The target is the bacterial glycine cleavage system H protein.

Target sequence: MSENQYYYTTSHECFSLEGQTATVSITEYAVDQLGEITFVQLPEVGRELSKGESFGEIESVKTVSELYAPVSGKVVAINSELDAQPELVNDDSLKLGWMLKIELSQPDEVSQCMDQAAYQEYLDGLS

Starting nanobody (numbered sequentially, not by an antibody scheme): EVQLVESGGGLVQAGGSLRLSCAASGFTISNYDVTWYRQAPGKEREWVAAINPVGNTNYADSVKGRFTISRDNSKNTVYLQMNSLKPEDTAVYYCNVDVFVEVGKRETYWGQGTQVTVSS

A model of the two together, with the target as the first chain:
Amino acid sequence: MSENQYYYTTSHECFSLEGQTATVSITEYAVDQLGEITFVQLPEVGRELSKGESFGEIESVKTVSELYAPVSGKVVAINSELDAQPELVNDDSLKLGWMLKIELSQPDEVSQCMDQAAYQEYLDGLS
Amino acid sequence: EVQLVESGGGLVQAGGSLRLSCAASGFTISNYDVTWYRQAPGKEREWVAAINPVGNTNYADSVKGRFTISRDNSKNTVYLQMNSLKPEDTAVYYCNVDVFVEVGKRETYWGQGTQVTVSS
């Protein structure tokens, strides 16, 4: 559909923006590292998050990992389909597997995030 | 063993300069966000400046234009150049790294700090 600009963090979350609302996912790299997703725990709508704060957990056949807020703000939506269908994260992590929407409280935090090219450089340096 | 060691603090007169170093061992510092914090006696620890893996920097309003964070990858070290120092900059300065070797597993490291004292 539309080509969204995505922003990435060193903890492997990413988001696209519509106005002041960020739609948050984990990156395809994170999904590849985790493997088959079996469970996603998301916060309640209305929760206030600070950048870097754990907002939930994701479980794969290999491990249980935390999910970290890429930006500060209020949770205004969650993807409730992940309760019954956590594999949507494997199928399409950025779109079908979206996790939550955050109404930004600190818009300047977006400038601290990487774009896709910068994230790829970061990944290349991890090995 | 993962370690962060700050150095370069000291006593300096207002208007002077200092350069702090945060030397890392046990990991490659350029792969992670590195943050400087400071804490004055009786105050909460205050965020000062950060540099991310691709070199993007950000600063607290109170230090913009006076402080510069930078990195020397060959020395595995991050620096905080502090110019035009004020008595209000007096604090213990700490560097901090959050490491994500495994996806979704945060490991937090702090140095022991270096004292900066700015006299009038």

All structures and outcomes here were computed rather than measured, so every judgment of binding rests on how a predicted interface scored.

## Variant 1: V54Y

V54Y scored far below the starting design. In the binder's CDR2, V54 had rested against target M114 and the helix residue A118. With tyrosine there, the complex could not be modelled reliably. A compact valine can sit close to a helix, and the much larger ring probably lacked room. The starting design remained the running best.

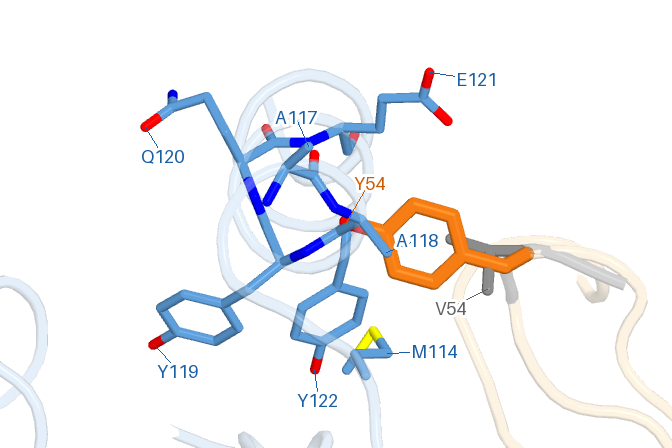
V54Y overlaid on the earlier pose near target M114, A118 and Y122, with the old side chain gray, the new one orange and target residues blue. Only one of the repeated predictions is pictured each time, with dashes for its possible hydrogen bonds; the text follows the consensus of the predictions, so the two can differ.

## Variant 2: P53L

P53L came out behind in the prediction and was dropped. The CDR2 proline had nestled against target T10 and Y122, whereas leucine touched M114. Binder N56 gained a hydrogen bond to the target's S111 backbone, but binder D33 lost its bond to T10, and binder V54 and N58 lost contact with A118 and Q112, respectively. Proline's compact, rigid ring may help position its neighbors.

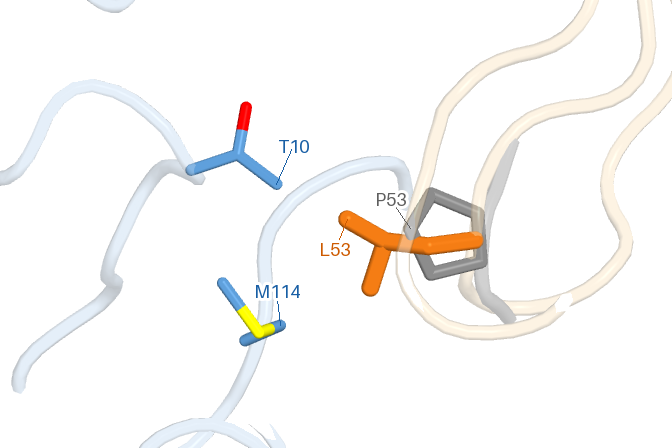
P53L beside target T10 and M114, with the old binder overlaid on the new pose.

## Variant 3: N58D + G104F

The pair N58D + G104F scored far below the running best and gave no dependable pose. N58, in CDR2, had touched target Q112. G104, in CDR3, had hydrogen-bonded through its backbone to the target's E66 backbone and to Y68. A new negative charge near an acidic target could be unfavorable, as could a ring where the main chains meet, but the effects were not separable.

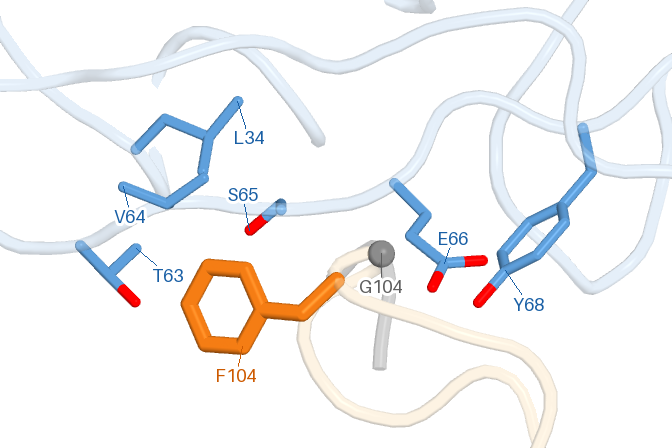
G104F overlaid on the earlier pose near target L34, S65, E66 and Y68.

## Variant 4: N31R + G104F

N31R + G104F was predicted to destabilize the complex greatly. In CDR1, N31's hydrogen bond to the target's G125 backbone became a simple contact from arginine. F104 lay against target L34 and S65, without glycine's bonds to E66 and Y68. Nearby, binder F100 left Y68, and binder V103 and K105 lost their bonds to S65 and T63, respectively. Losses clustered in CDR3 suggest that phenylalanine disturbed the loop, although it was not tested alone.

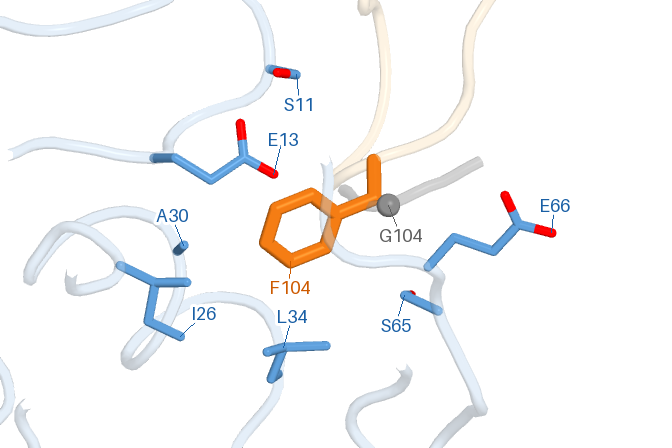
G104F among target A30, L34, S65 and E66.

## Variant 5: Y32H

With Y32H, the design came out ahead in the prediction and became the running best. Neither tyrosine nor histidine at this CDR1 position touched the target consistently, so the contacts do not explain the gain. An indirect effect on the binder's loops is possible.

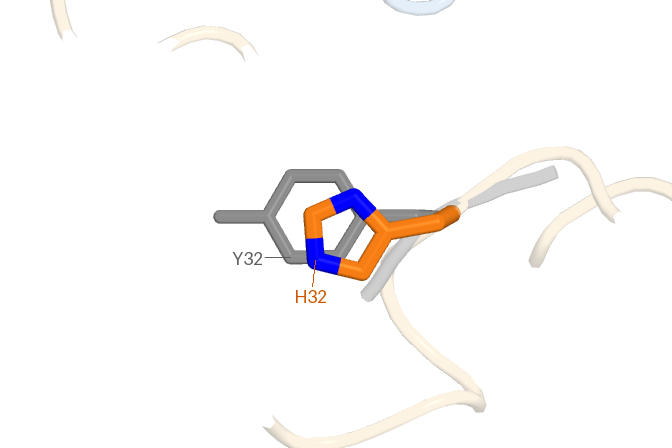
Y32H, with no target residue close enough to be drawn.

## Variant 6: N58Y + F100Y + K105H

N58Y + F100Y + K105H scored about level with the running best and was not kept. Where N58 had only grazed the target, Y58 lay against Q112 and hydrogen-bonded to its backbone. Y100 kept phenylalanine's contacts with target S11 and Y68. In CDR3, H105 retained lysine's bond to target T63 and added bonds to S65 and the V64 backbone.

Binder V54 also reached target E121, while binder N52 lost its bond to the Q112 backbone. A richer set of contacts did not translate into a better prediction.

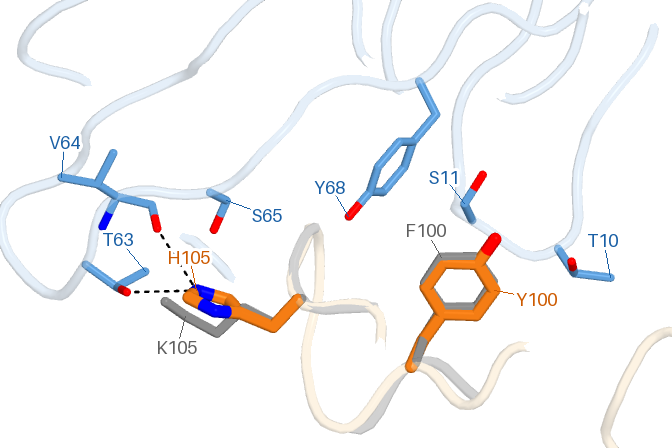
K105H and F100Y near target S11, T63, V64, S65 and Y68.

## Variant 7: N56I + N58Y + K105H

N56I + N58Y + K105H scored above the running best, and all three replacements were carried forward. In CDR2, N56 had hydrogen-bonded to the target backbone at S111 and C113; isoleucine instead leaned on M114. Y58 met target Q112, and H105 again bonded to T63, S65 and the V64 backbone. Binder V54 gained target E121 and Y122, while binder N52 lost its Q112 bond.

Histidine can donate and accept hydrogen bonds, which suits this hydroxyl-bearing strand, and isoleucine suits a nonpolar methionine. Comparison with variant 6 hints that I56 mattered, but the two also differed at position 100.

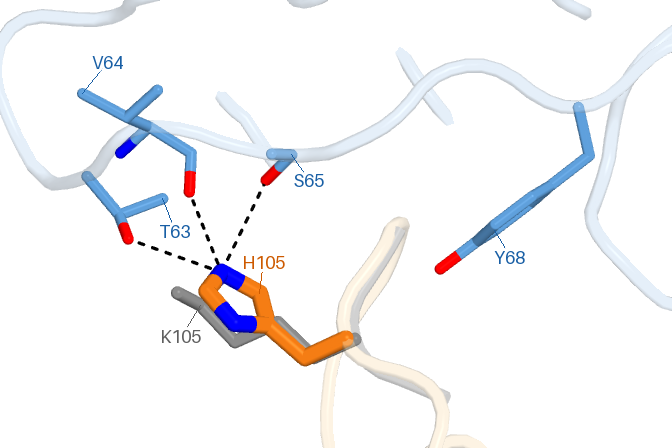
K105H beside target T63, V64, S65 and Y68.

## Variant 8: V54I + I56E + G104A

The combination V54I + I56E + G104A fell far behind in the prediction, with no trustworthy pose. V54 had fitted against target M114, A118, E121 and Y122, I56 against M114, and G104 along E66 and Y68. The replacements added bulk at two close-fitting positions and put a charge beside methionine. Any of these could have been responsible.

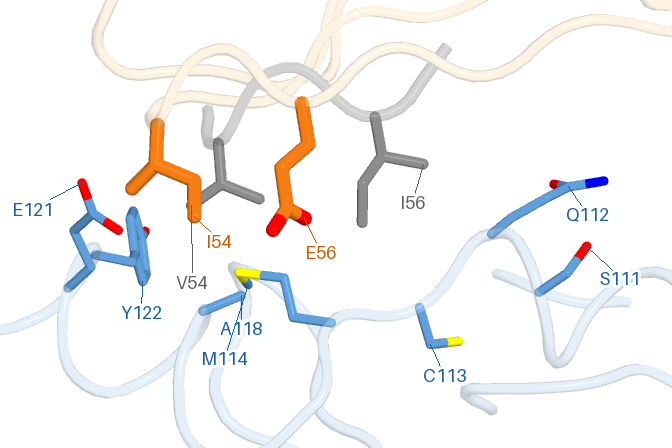
V54I and I56E near target M114, A118, E121 and Y122.

## Variant 9: F100Y

On its own, F100Y left the predicted stability essentially unchanged and was not adopted. The ring still contacted target S11 and Y68, and now touched T10 too. The site apparently tolerated the added hydroxyl without benefiting from it.

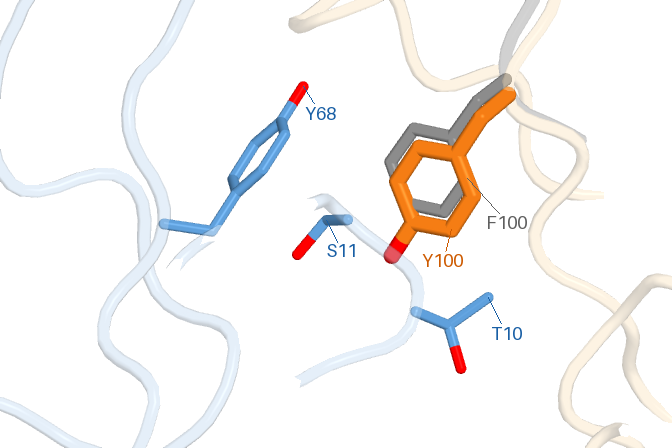
F100Y beside target T10, S11 and Y68.

## Variant 10: P53R + F100M

P53R + F100M scored far below the running best, and the binder could not be placed with confidence. Both replacements swapped a ring for a flexible chain, removing the proline that met target T10 and Y122 and the phenylalanine that met S11 and Y68. The earlier P53L result makes arginine a reasonable suspect, without clearing methionine.

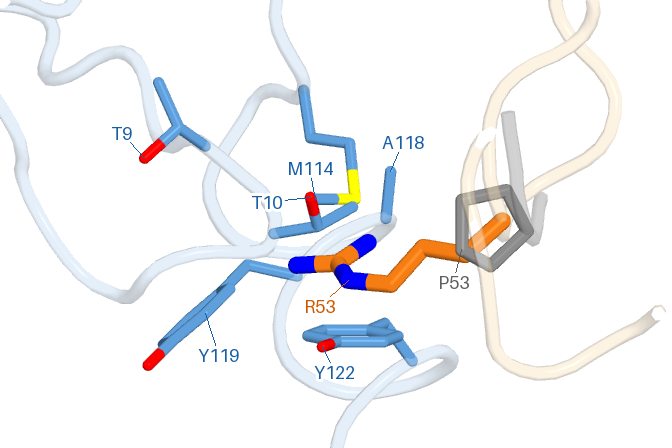
P53R overlaid on the earlier pose near target T10, M114 and Y122.

## Variant 11: N31R + F100Y + R106I

A large destabilization was predicted for N31R + F100Y + R106I. R31 traded asparagine's contact with target L126 for a hydrogen bond to the G125 backbone. Y100 bonded to target T10 and kept S11, but left Y68. In CDR3, R106 had bonded to the target's G52 backbone and, through its own backbone, to Y68. Isoleucine still touched Y68 but made neither bond, and binder G104 lost its Y68 bond too.

Since F100Y alone was neutral, the loss of arginine's long polar reach at 106 is a plausible cause, though N31R may have contributed.

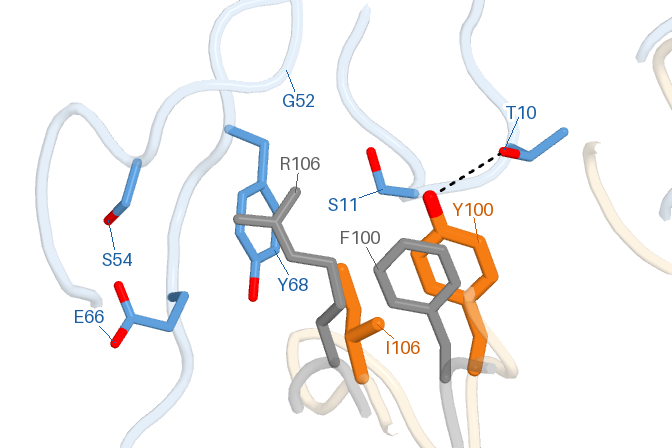
F100Y and R106I near target T10, S11, G52 and Y68.

## Variant 12: P53Y + V103I

P53Y + V103I came out far behind in the prediction, and the pose shifted. Y53 left target T10 and Y122 to contact C113 and M114 and bond to their backbones. In CDR3, V103 had touched target A30, Q33 and L34; isoleucine gave up Q33 and reached H12, I26 and L67, keeping the backbone bond to S65.

Binder N31 and H32 now met target Y122, and binder F100 met T10. However, binder D33 lost its hold on T10, and V54 left M114. The larger side chains seem to have gained contacts by displacing the binder from a more favorable position.

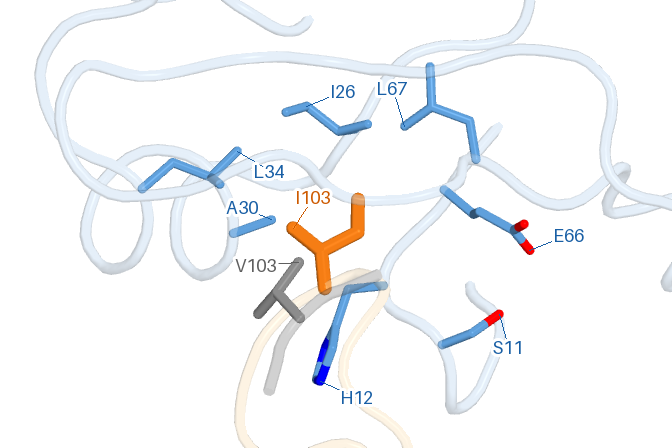
V103I among target H12, I26, A30, L34 and L67.

## Variant 13: I56N + Y58N + G104F

I56N + Y58N + G104F scored far below the running best and yielded no reliable model. The first two replacements removed the side chains lying against target M114 and Q112, but only restored asparagines that earlier poses had accommodated. Suspicion therefore falls mainly on G104F, at the backbone pairing with target E66.

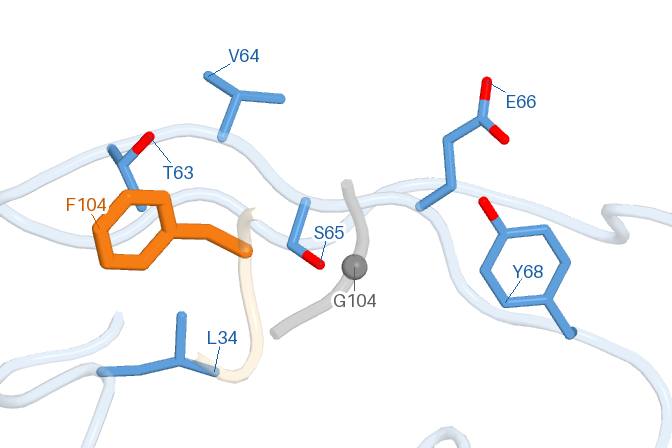
G104F near target L34, S65, E66 and Y68.

## Variant 14: N31S + E102T + R106Y

The prediction put N31S + E102T + R106Y far behind, with the binder's placement uncertain. N31 had touched target L126, and E102 in CDR3 had only brushed T63. R106 had more to lose, being bonded to target G52 and Y68. Tyrosine may have been unable to reproduce that arrangement, but the other replacements cannot be ruled out.

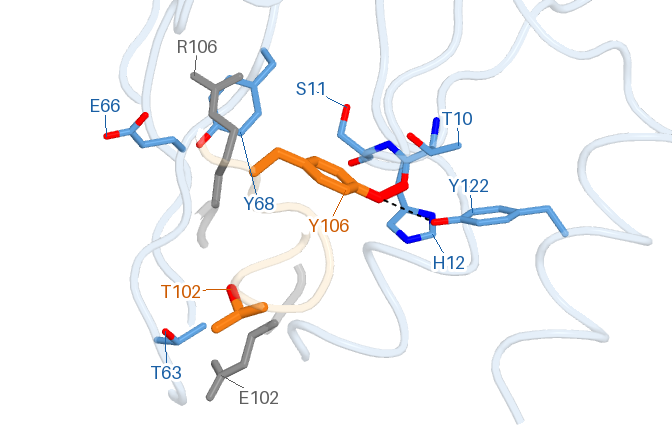
R106Y and E102T near target T63, E66 and Y68.

## Variant 15: I56T + F100P + E102L

I56T + F100P + E102L was predicted to be strongly destabilizing, and no convincing pose emerged. Threonine offered less nonpolar surface for target M114, and leucine removed a charge at the fringe near T63. Proline both removed the aromatic ring beside target S11 and Y68 and constrained the CDR3 backbone, making it a likely but unproven contributor.

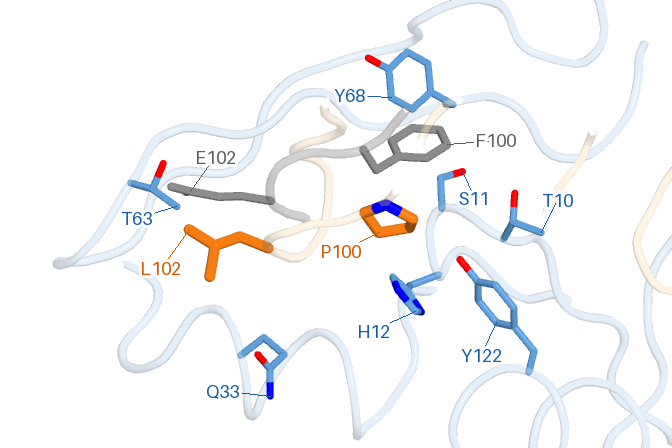
F100P and E102L near target S11, T63 and Y68.

## Variant 16: F100Y + V101P

F100Y + V101P was predicted to stabilize the complex and became the running best. Y100 contacted target S11 and Y68 just as phenylalanine had, and neither valine nor proline at 101 had a lasting target contact. Because F100Y alone was neutral, the gain probably came from proline or from the pairing. Proline may have stiffened CDR3 in a suitable shape, though the contacts do not show this.

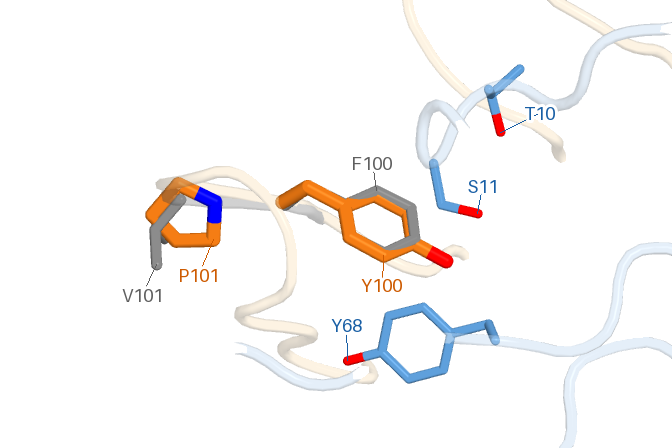
F100Y and V101P near target T10, S11 and Y68.

## Variant 17: V54H + V103K

With V54H + V103K, the design scored far below the running best and had no credible pose. Both valines had occupied largely nonpolar sites, V54 against target M114, A118, E121 and Y122, and V103 against A30, Q33 and L34. A polar ring and a long charged chain probably suited these sites poorly, although their separate effects are unknown.

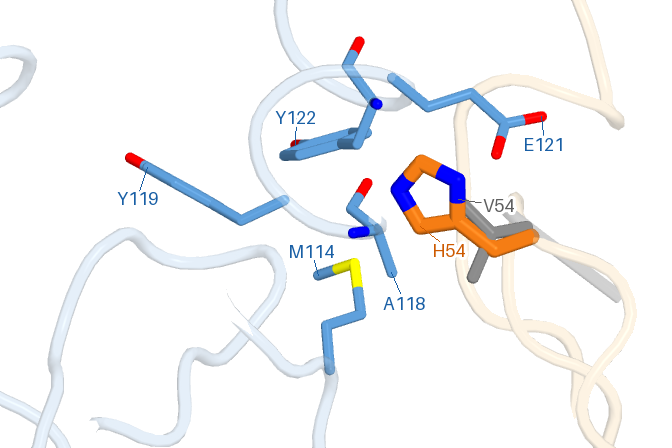
V54H overlaid on the earlier pose near target M114, A118, E121 and Y122.

## Variant 18: I56N + Y100F

I56N + Y100F came out behind in the prediction and was discarded. F100 kept the contacts with target S11 and Y68, but N56 lost M114 and found no steady partner. Binder Y58 gained a contact with target S111. Since phenylalanine and tyrosine had earlier scored alike at 100, the result supports the value of isoleucine at 56.

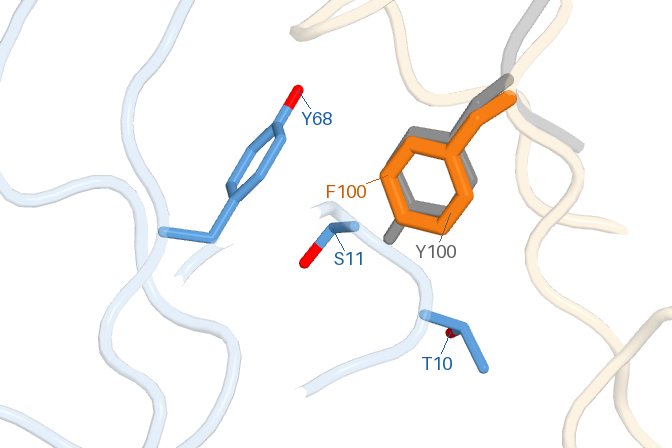
Y100F beside target T10, S11 and Y68.

## What the target wants from a binder

The best design overall was variant 16, which carried Y32H + N56I + N58Y + F100Y + V101P + K105H. It scored far above the starting design, and its interface was predicted with confidence.

Final sequence: EVQLVESGGGLVQAGGSLRLSCAASGFTISNHDVTWYRQAPGKEREWVAAINPVGITYYADSVKGRFTISRDNSKNTVYLQMNSLKPEDTAVYYCNVDVYPEVGHRETYWGQGTQVTVSS

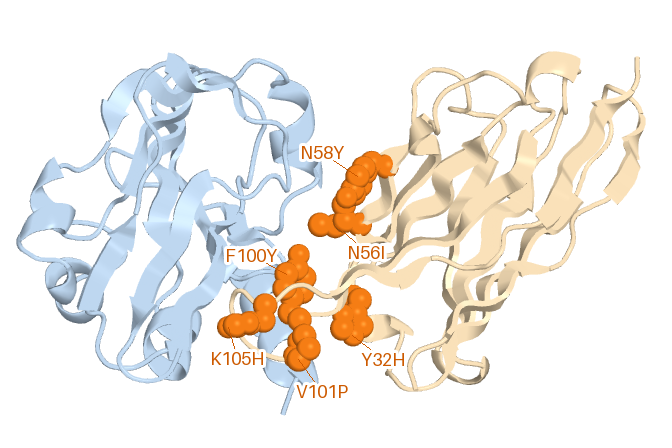
The final complex, with the target pale blue, the binder pale orange and side chains that differ from the start shown as orange spheres.

Around target M114 and Y122, the predictions favor compact nonpolar side chains in CDR2: proline at 53, valine at 54 and isoleucine at 56. The binder's Y58 lies against target Q112, and its D33 hydrogen-bonds to T10.

In CDR3, they favor phenylalanine or tyrosine at 100 against target S11 and Y68, valine at 103 against A30, Q33 and L34, and glycine at 104 for backbone pairing with E66. Polar side chains complete this stretch, with H105 bonding along target T63 to S65 and R106 reaching the G52 backbone. H32 and P101 also belong to the favored design, despite making no steady target contact.

The predictions argue against larger side chains at binder positions 53 and 54. Every variant that replaced V103, G104 or R106 also scored far lower, though always with other replacements present. Extra contacts were not favored when they came at the expense of the hydrogen bonds to target T10, E66 or Y68.